Client: The target is the adaptor protein ClpS core domain-containing protein from Winkia.

Target sequence: MRPKLAAQHVWSVQIWDDPVNLDPYLQRVLVKQFGLSLEAATERVALLRTRGKVSVATGPRERAEAIAAALHEYGISATVSQQFGD

Starting minibinder: MSLDELIEALARNARRNRRQTSEIFRRRGDREGERRSLRRQDEAAVEILPLLVEELGVDDPAAALARFREALAQ

Here is the predicted structure of the unmutated complex.
Amino acid sequence: MRPKLAAQHVWSVQIWDDPVNLDPYLQRVLVKQFGLSLEAATERVALLRTRGKVSVATGPRERAEAIAAALHEYGISATVSQQFGD
Amino acid sequence: MSLDELIEALARNARRNRRQTSEIFRRRGDREGERRSLRRQDEAAVEILPLLVEELGVDDPAAALARFREALAQ
């Protein structure tokens, strides 16, 4: 018997607003290292400033953790969290 | 925002990121990966600070870097 687990397999990588992550730097990292278009990166940074955090990736736990560690190597505040349906 | 506030925010962010990175790699049993990642984080902090100092117009970038490294050690 299989429980409701679809949301348990999705982990989100969130970056957090702080004074050290200036817009041009964040955009550059998102474009060059994480493959976003400049337009998408610009939108994600704008959301970050408005909401205090923004999701930049989702996936299995191991992938989300690798992305978060990579963001830390760029000096970007990042966390992983498990997404929930409730 | 003052230079002191920026340095403190940088240091607090760096310490949080280092702890979370260590948690990730230690859970996987990957001590070499942990050391490599922490070294790269230190290098990135050194690279990022001059950019922030330039944007904010700080007079003494070398002093700002020294203070950041001191705050990071806390």

Every structure and every effect on binding here comes from a model, and nothing has been measured.

The first round puts leucine in place of the binder's Ala9, glutamine in place of Arg16, arginine in place of Phe25 and phenylalanine in place of Ile48. What happens?

Consultant: Arg16 hydrogen-bonds to target Ser77, Ile48 rests against target Tyr25, Phe25 grazes target Ala69, and Ala9 has no lasting contact. Predicted affinity falls sharply. The model cannot place this variant reliably, so no individual mutation can be blamed.

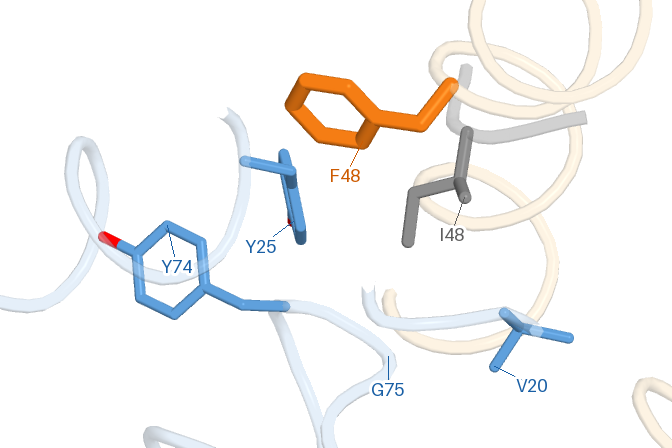
Phenylalanine in place of Ile48, overlaid on the earlier pose near target Val20, Tyr25 and Tyr74, with the old side chain gray, the new orange and target residues blue. Dashes in these pictures mark polar contacts in a single prediction; the description keeps to bonds found in a majority of the models.

Client: What about lysine in place of Arg15 and isoleucine in place of Gln41?

Consultant: Gln41 lies against target His72 and Glu73, while Arg15 has no steady partner. The pair is predicted to improve binding greatly, and this becomes the parent sequence. Ile41 covers the same residues, Lys15 stays free, and binder Asn13 gains contact with target Val20. Isoleucine may fit better against the histidine ring and glutamate's carbon stem, though its effect is not isolated.

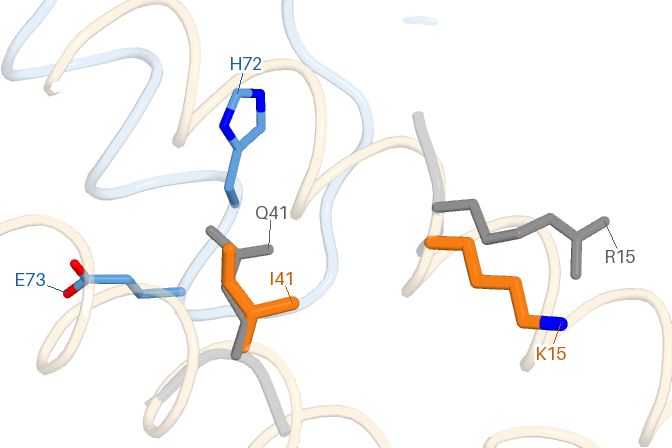
Isoleucine in place of Gln41 and lysine in place of Arg15, with target His72 and Glu73.

Client: And glutamate in place of Ser37, with valine in place of Leu52?

Consultant: Ser37 hydrogen-bonds to target Glu73, and Leu52 covers target Val20 and Leu22. The variant comes out far behind in the prediction, with no dependable pose. Repulsion between glutamates and valine's shorter reach are both plausible causes.

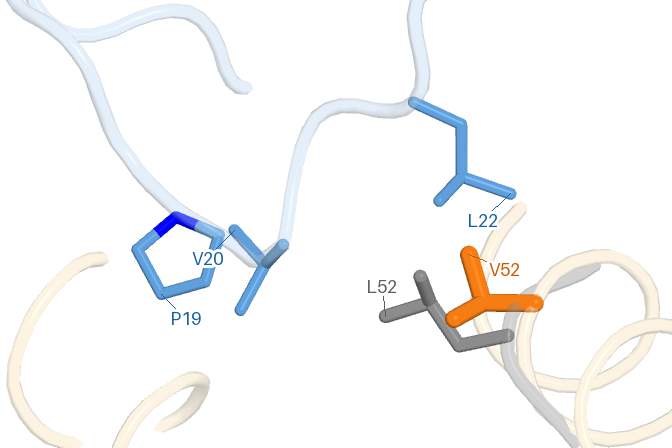
Valine in place of Leu52, overlaid on the earlier pose near target Pro19, Val20 and Leu22.

Client: How do lysine in place of Arg40 and histidine in place of Glu55 fare?

Consultant: Arg40 forms a salt bridge with target Glu73, and Glu55 only brushes target Leu22. Predicted affinity rises, so both mutations join the parent sequence. Lys40 still touches Glu73 without the bridge, His55 settles against Leu22, and binder Leu6 reaches target Pro19. Better coverage of this nonpolar loop may outweigh the lost charge pair.

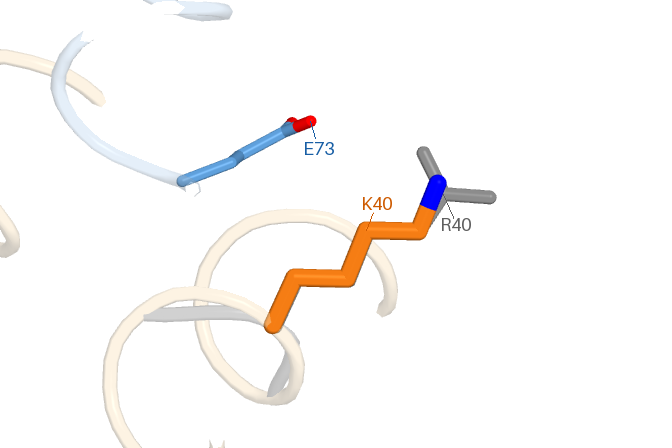
Lysine in place of Arg40, beside target Glu73.

Client: What of serine in place of Thr21 and alanine in place of Ser37?

Consultant: The old residues hydrogen-bond to target His72 and Glu73, respectively. The change is predicted to be neutral and is not kept. Ser21 preserves its bond, Ala37 hardly reaches Glu73, and binder Arg16 loses its links to target Asp18 and Ser77. Those lost interactions seem dispensable here.

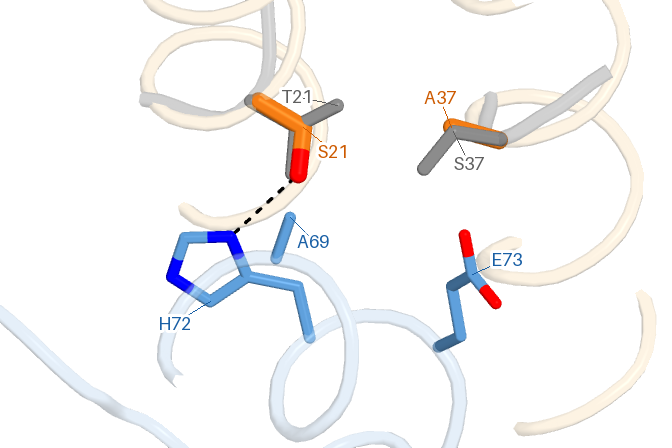
Serine in place of Thr21 and alanine in place of Ser37, near target His72 and Glu73.

Client: Suppose serine in place of Thr21 comes with lysine in place of Arg27?

Consultant: Thr21 bonds to target His72, while Arg27 pairs with target Glu65, close to the target's similarly charged Arg61. Predicted affinity holds level, and the parent sequence stays. Lys27 reproduces arginine's contacts, Ser21 touches His72 without the bond, and binder Phe25 meets target Ala69. Either positive side chain apparently serves at position 27.

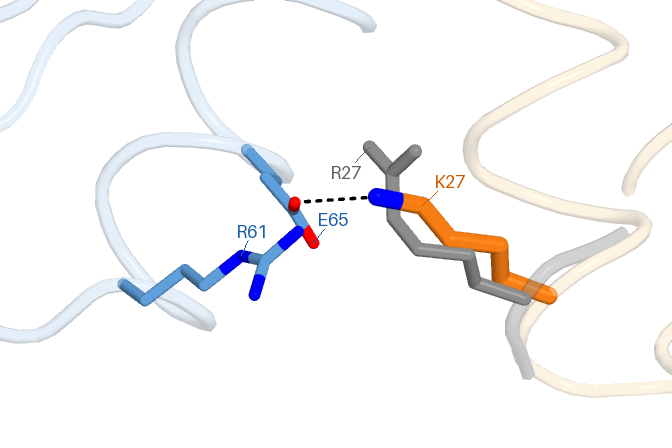
Lysine in place of Arg27, near target Arg61 and Glu65.

Client: What follows from lysine in place of Ser37 and tyrosine in place of Leu51?

Consultant: Ser37 bonds to target Glu73, and Leu51 leans on target Tyr25. This variant is much less likely to bind, by the model. Lys37 gains a salt bridge to Glu73 and Tyr51 a hydrogen bond to target Arg28, but binder Asn13 loses target Asp18, Val20 and Ser77. The larger side chains may gain their contacts by shifting the binder.

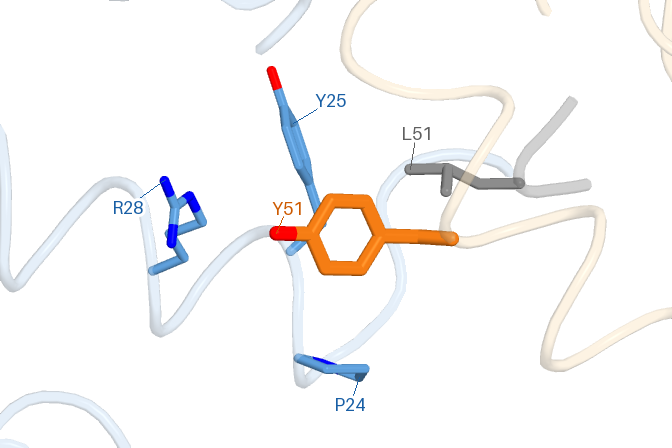
Tyrosine in place of Leu51, near target Pro24, Tyr25 and Arg28.

Client: How about valine in place of Met1 and leucine in place of Ile41?

Consultant: Met1 touches target Pro19, and Ile41 spans target His72 and Glu73. The pair is predicted to impair binding. Val1 makes no stable contact, Leu41 keeps only His72, and binder Asn13 and Arg16 each lose an interaction. Shape may matter as well as hydrophobicity at position 41, although losing methionine could also contribute.

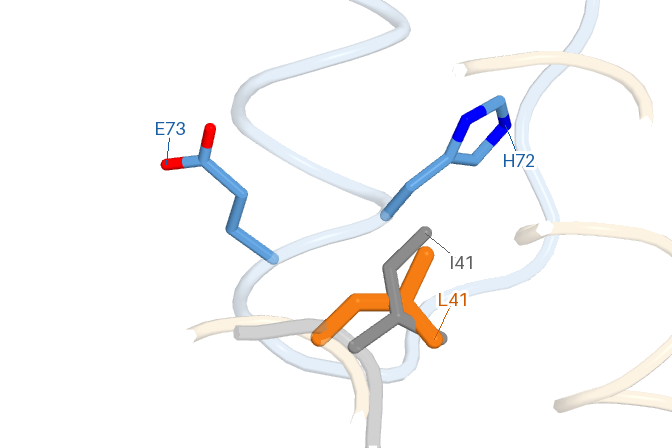
Leucine in place of Ile41, beside target His72 and Glu73.

Client: And glutamine in place of Asn17, with alanine in place of Ile41?

Consultant: Both old residues contact target His72; Asn17 also hydrogen-bonds to the backbone of target Ile76, and Ile41 touches target Glu73. Predicted affinity falls steeply, and no trustworthy pose emerges. Glutamine may be too long for the backbone bond, and alanine too small to fill isoleucine's space.

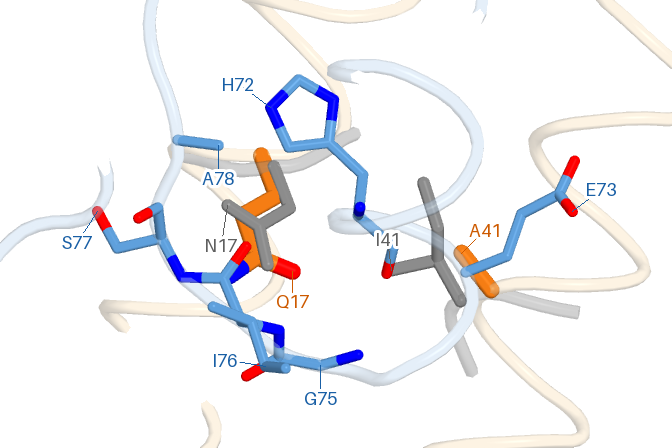
Glutamine in place of Asn17 and alanine in place of Ile41, near target His72, Glu73 and Ile76.

Client: What do aspartate in place of Arg27 and histidine in place of Ile41 do?

Consultant: Arg27 bridges to target Glu65, and Ile41 sits on target His72 and Glu73. The variant comes out behind in the prediction. His41 keeps both neighbours, but Asp27 disengages, as might be expected of an acid near glutamate. Binder Asn13 also loses contacts, and a new salt bridge from binder Glu47 to target Arg28 seemingly cannot compensate.

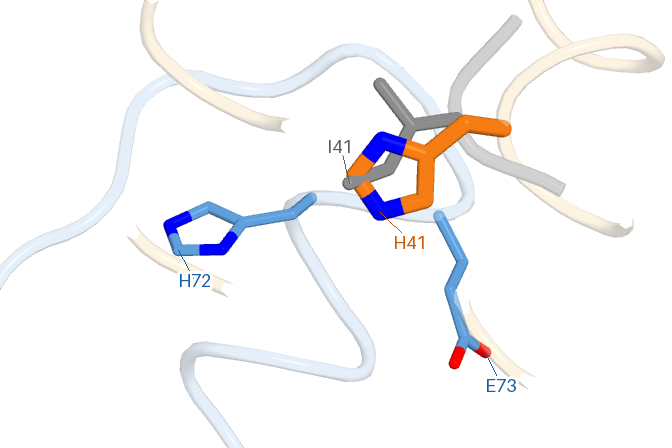
Histidine in place of Ile41, beside target His72 and Glu73.

Client: What about tyrosine in place of Asn17 and glutamine in place of Ala44?

Consultant: Asn17 holds the backbone of target Ile76, and Ala44 nestles against target Tyr74. The mutations are predicted to be strongly deleterious. Tyr17 spreads along the target's Gly75 to Ser77 loop, bonding to Ser77's backbone instead, and Gln44 moves onto Gly75. Binder Asn13 loses target Asp18, Val20 and Gly75, which suggests crowding.

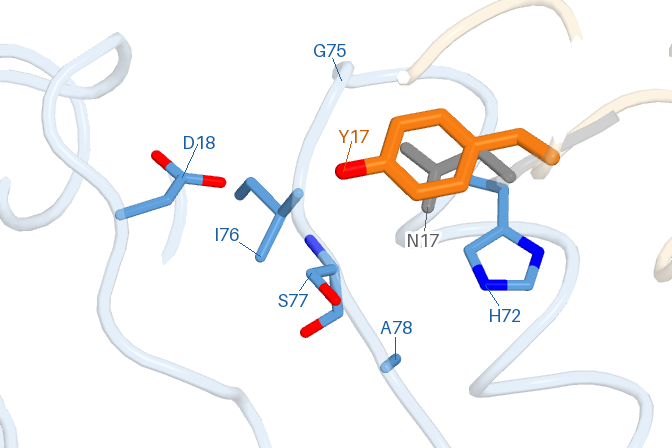
Tyrosine in place of Asn17, near target His72, Gly75, Ile76 and Ser77.

Client: This round has alanine in place of Leu10, leucine in place of Asn17, proline in place of Thr21 and arginine in place of Lys40. How does it go?

Consultant: In that order, the old residues contact target Val20, Ile76, His72 and Glu73. Predicted affinity falls a long way. Ala10 scarcely reaches Val20, and the hydrogen bonds of binder positions 13, 17 and 21 disappear, though binder Gln20 finds new ones. Leucine's side chain cannot hydrogen-bond and proline may distort the helix, but their effects cannot be separated.

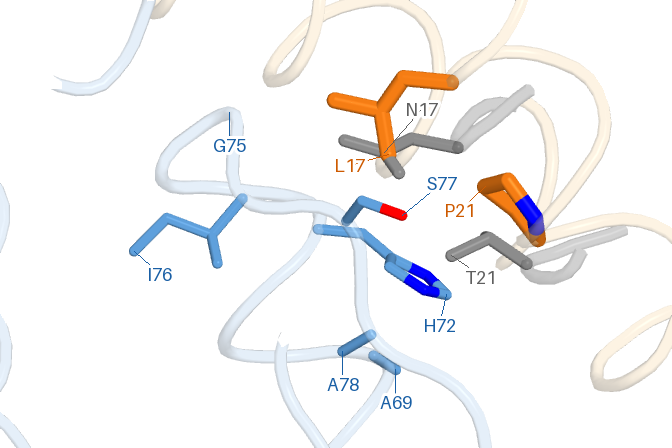
Leucine in place of Asn17 and proline in place of Thr21, near target His72, Gly75 and Ile76.

Client: And tyrosine in place of Ile24, histidine in place of Lys40, arginine in place of Ala44 and isoleucine in place of Leu52?

Consultant: On the target, Ile24 touches Glu65, Lys40 touches Glu73, Ala44 meets Tyr74, and Leu52 covers Val20 and Leu22. The set is predicted to impair binding severely. Tyr24 and Arg44 reach more of the target, yet Ile52 loses Leu22, and binder Asn13, Arg16 and Asn17 all lose polar links. Added bulk may unseat the first helix.

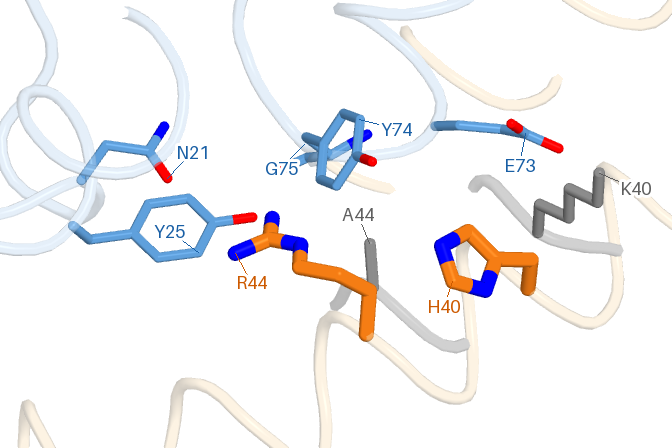
Arginine in place of Ala44 and histidine in place of Lys40, near target Tyr25, Glu73 and Tyr74.

Client: How do proline in place of Ala9 and isoleucine in place of Leu51 compare?

Consultant: Ala9 skims target Val20, and Leu51 rests on target Tyr25. The variant is far less likely to bind, by the model. Ile51 retains Tyr25, but binder Asn13 loses target Asp18, Val20 and Ser77. Proline lacks the backbone hydrogen that helices use, so it probably disturbs the turn leading to Asn13.

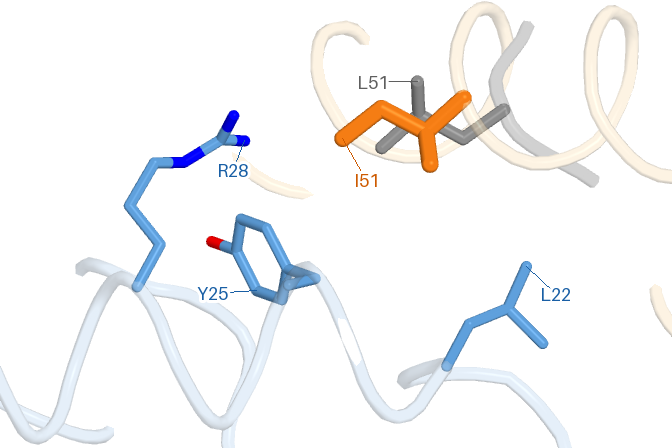
Isoleucine in place of Leu51, near target Leu22, Tyr25 and Arg28.

Client: What about asparagine in place of Gln20 and isoleucine in place of His55?

Consultant: Gln20 hydrogen-bonds to target His72, and His55 lies on target Leu22. Predicted affinity falls. Ile55 keeps that contact, but Asn20 loses its bond, and binder Asn17 releases the backbone of target Ile76. The shorter amide may simply lack the reach.

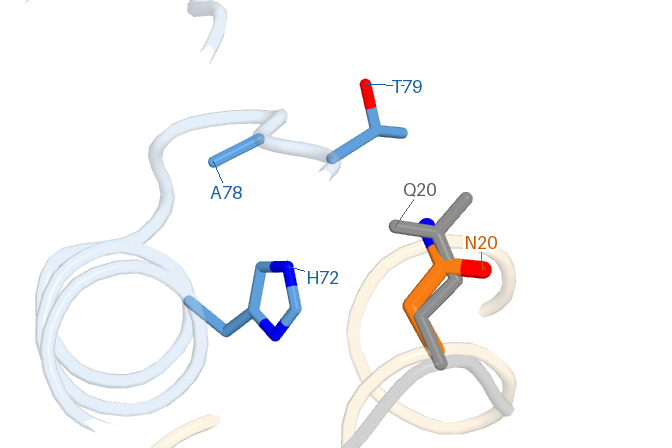
Asparagine in place of Gln20, near target His72, Ala78 and Thr79.

Client: And glutamate in place of Gln20, with threonine in place of Ile48?

Consultant: Gln20 bonds to target His72, while Ile48 presses against target Tyr25 and Gly75. This is predicted to be deleterious. Glu20 touches His72 without bonding, Thr48 only grazes target Val20, and binder Asn13 and Arg16 lose target Asp18. Threonine is probably too small and polar here, though glutamate may share the blame.

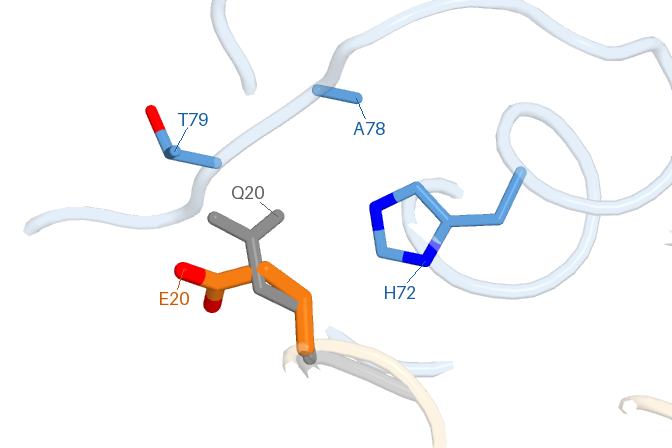
Glutamate in place of Gln20, near target His72, Ala78 and Thr79.

Client: What comes of isoleucine in place of Leu10 and methionine in place of Asn17?

Consultant: Leu10 covers target Val20, and Asn17 bonds to target Ile76. The pair comes out far behind in the prediction. Ile10 keeps Val20, while Met17 lies along the loop without the backbone bond, and binder Asn13 again loses contacts. Every replacement of Asn17 so far suggests that a short amide fits best, although none comes alone.

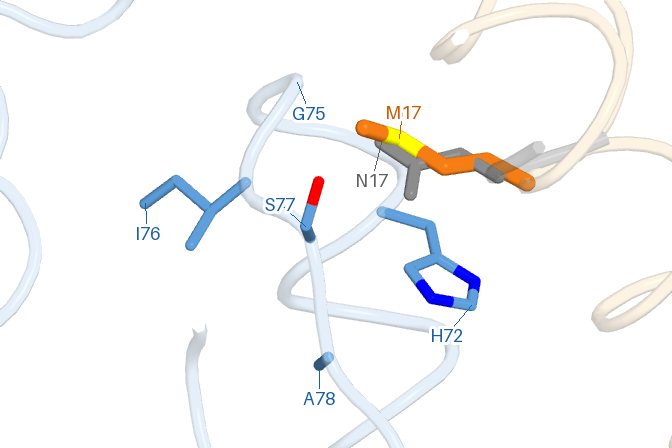
Methionine in place of Asn17, near target His72, Gly75, Ile76 and Ser77.

Client: How about arginine in place of Glu43, glycine in place of Pro50, leucine in place of Val53 and glycine in place of Ala63?

Consultant: None of the old residues steadily touches the target. The mutations are predicted to be beneficial, and all enter the parent sequence. The new residues also stay off the interface, but binder Ile48 adds contact with target Val20. Removing proline may let the second helix settle differently, though the contacts explain little.

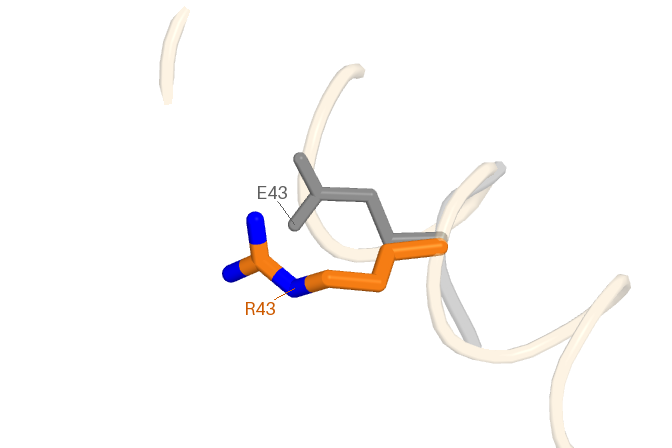
Arginine in place of Glu43, with no target residue near enough to draw.

Client: And threonine in place of Ala44, with tryptophan in place of Glu47?

Consultant: Ala44 sits against target Tyr74, and Glu47 brushes target Tyr25. Predicted affinity is essentially unchanged, so the parent sequence stands. Thr44 adds a bond to the backbone of target Glu73, Trp47 hardly reaches target Arg28, and binder Ile48 loses target Val20. Position 44 seems to tolerate a modest increase in size.

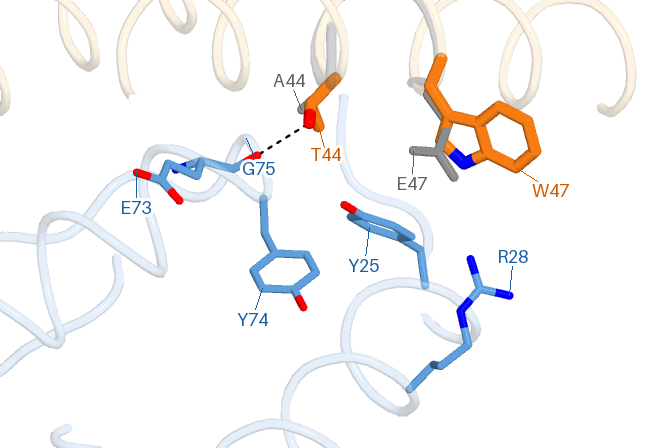
Threonine in place of Ala44 and tryptophan in place of Glu47, near target Arg28, Glu73 and Tyr74.

Client: Which design is best overall?

Consultant: It is this one: MSLDELIEALARNAKRNRRQTSEIFRRRGDREGERRSLRKIDRAAVEILGLLLEHLGVDDPAGALARFREALAQ

It carries Lys15, Lys40, Ile41, Arg43, Gly50, Leu53, His55 and Gly63, and comes out far ahead of the start in the prediction, with a confidently modelled interface.

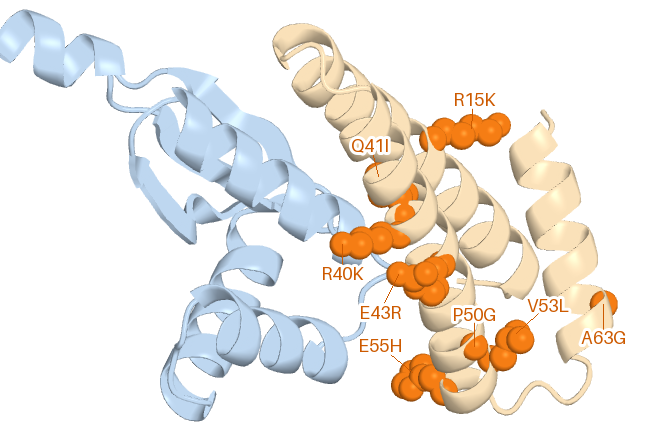
The final complex, with the target pale blue, the binder pale orange and side chains differing from the start as orange spheres.

Client: What does this target want from a binder?

Consultant: Since the mutations come in groups, lessons about single positions are inferences. On the first helix, the predictions favor precisely sized amides: Asn13 for target Asp18, Gly75 and Ser77, Asn17 for the backbone of target Ile76, and Gln20 for target His72. Positive residues at 27 and 28 complement target Glu65.

They also favor close nonpolar packing: Ile41 on target His72 and Glu73, a small residue at 44 against target Tyr74, and Leu10, Ile48, Leu51 and Leu52 over the target's Val20, Leu22 and Tyr25 patch, with His55 at its edge.

They disfavor replacing Asn17, prolines in the first helix, long side chains at 37 or 44, acids facing target glutamates, and smaller residues at 48 or 52. Extra contacts bring no predicted gain in these rounds when Asn13 loses its hydrogen bonds.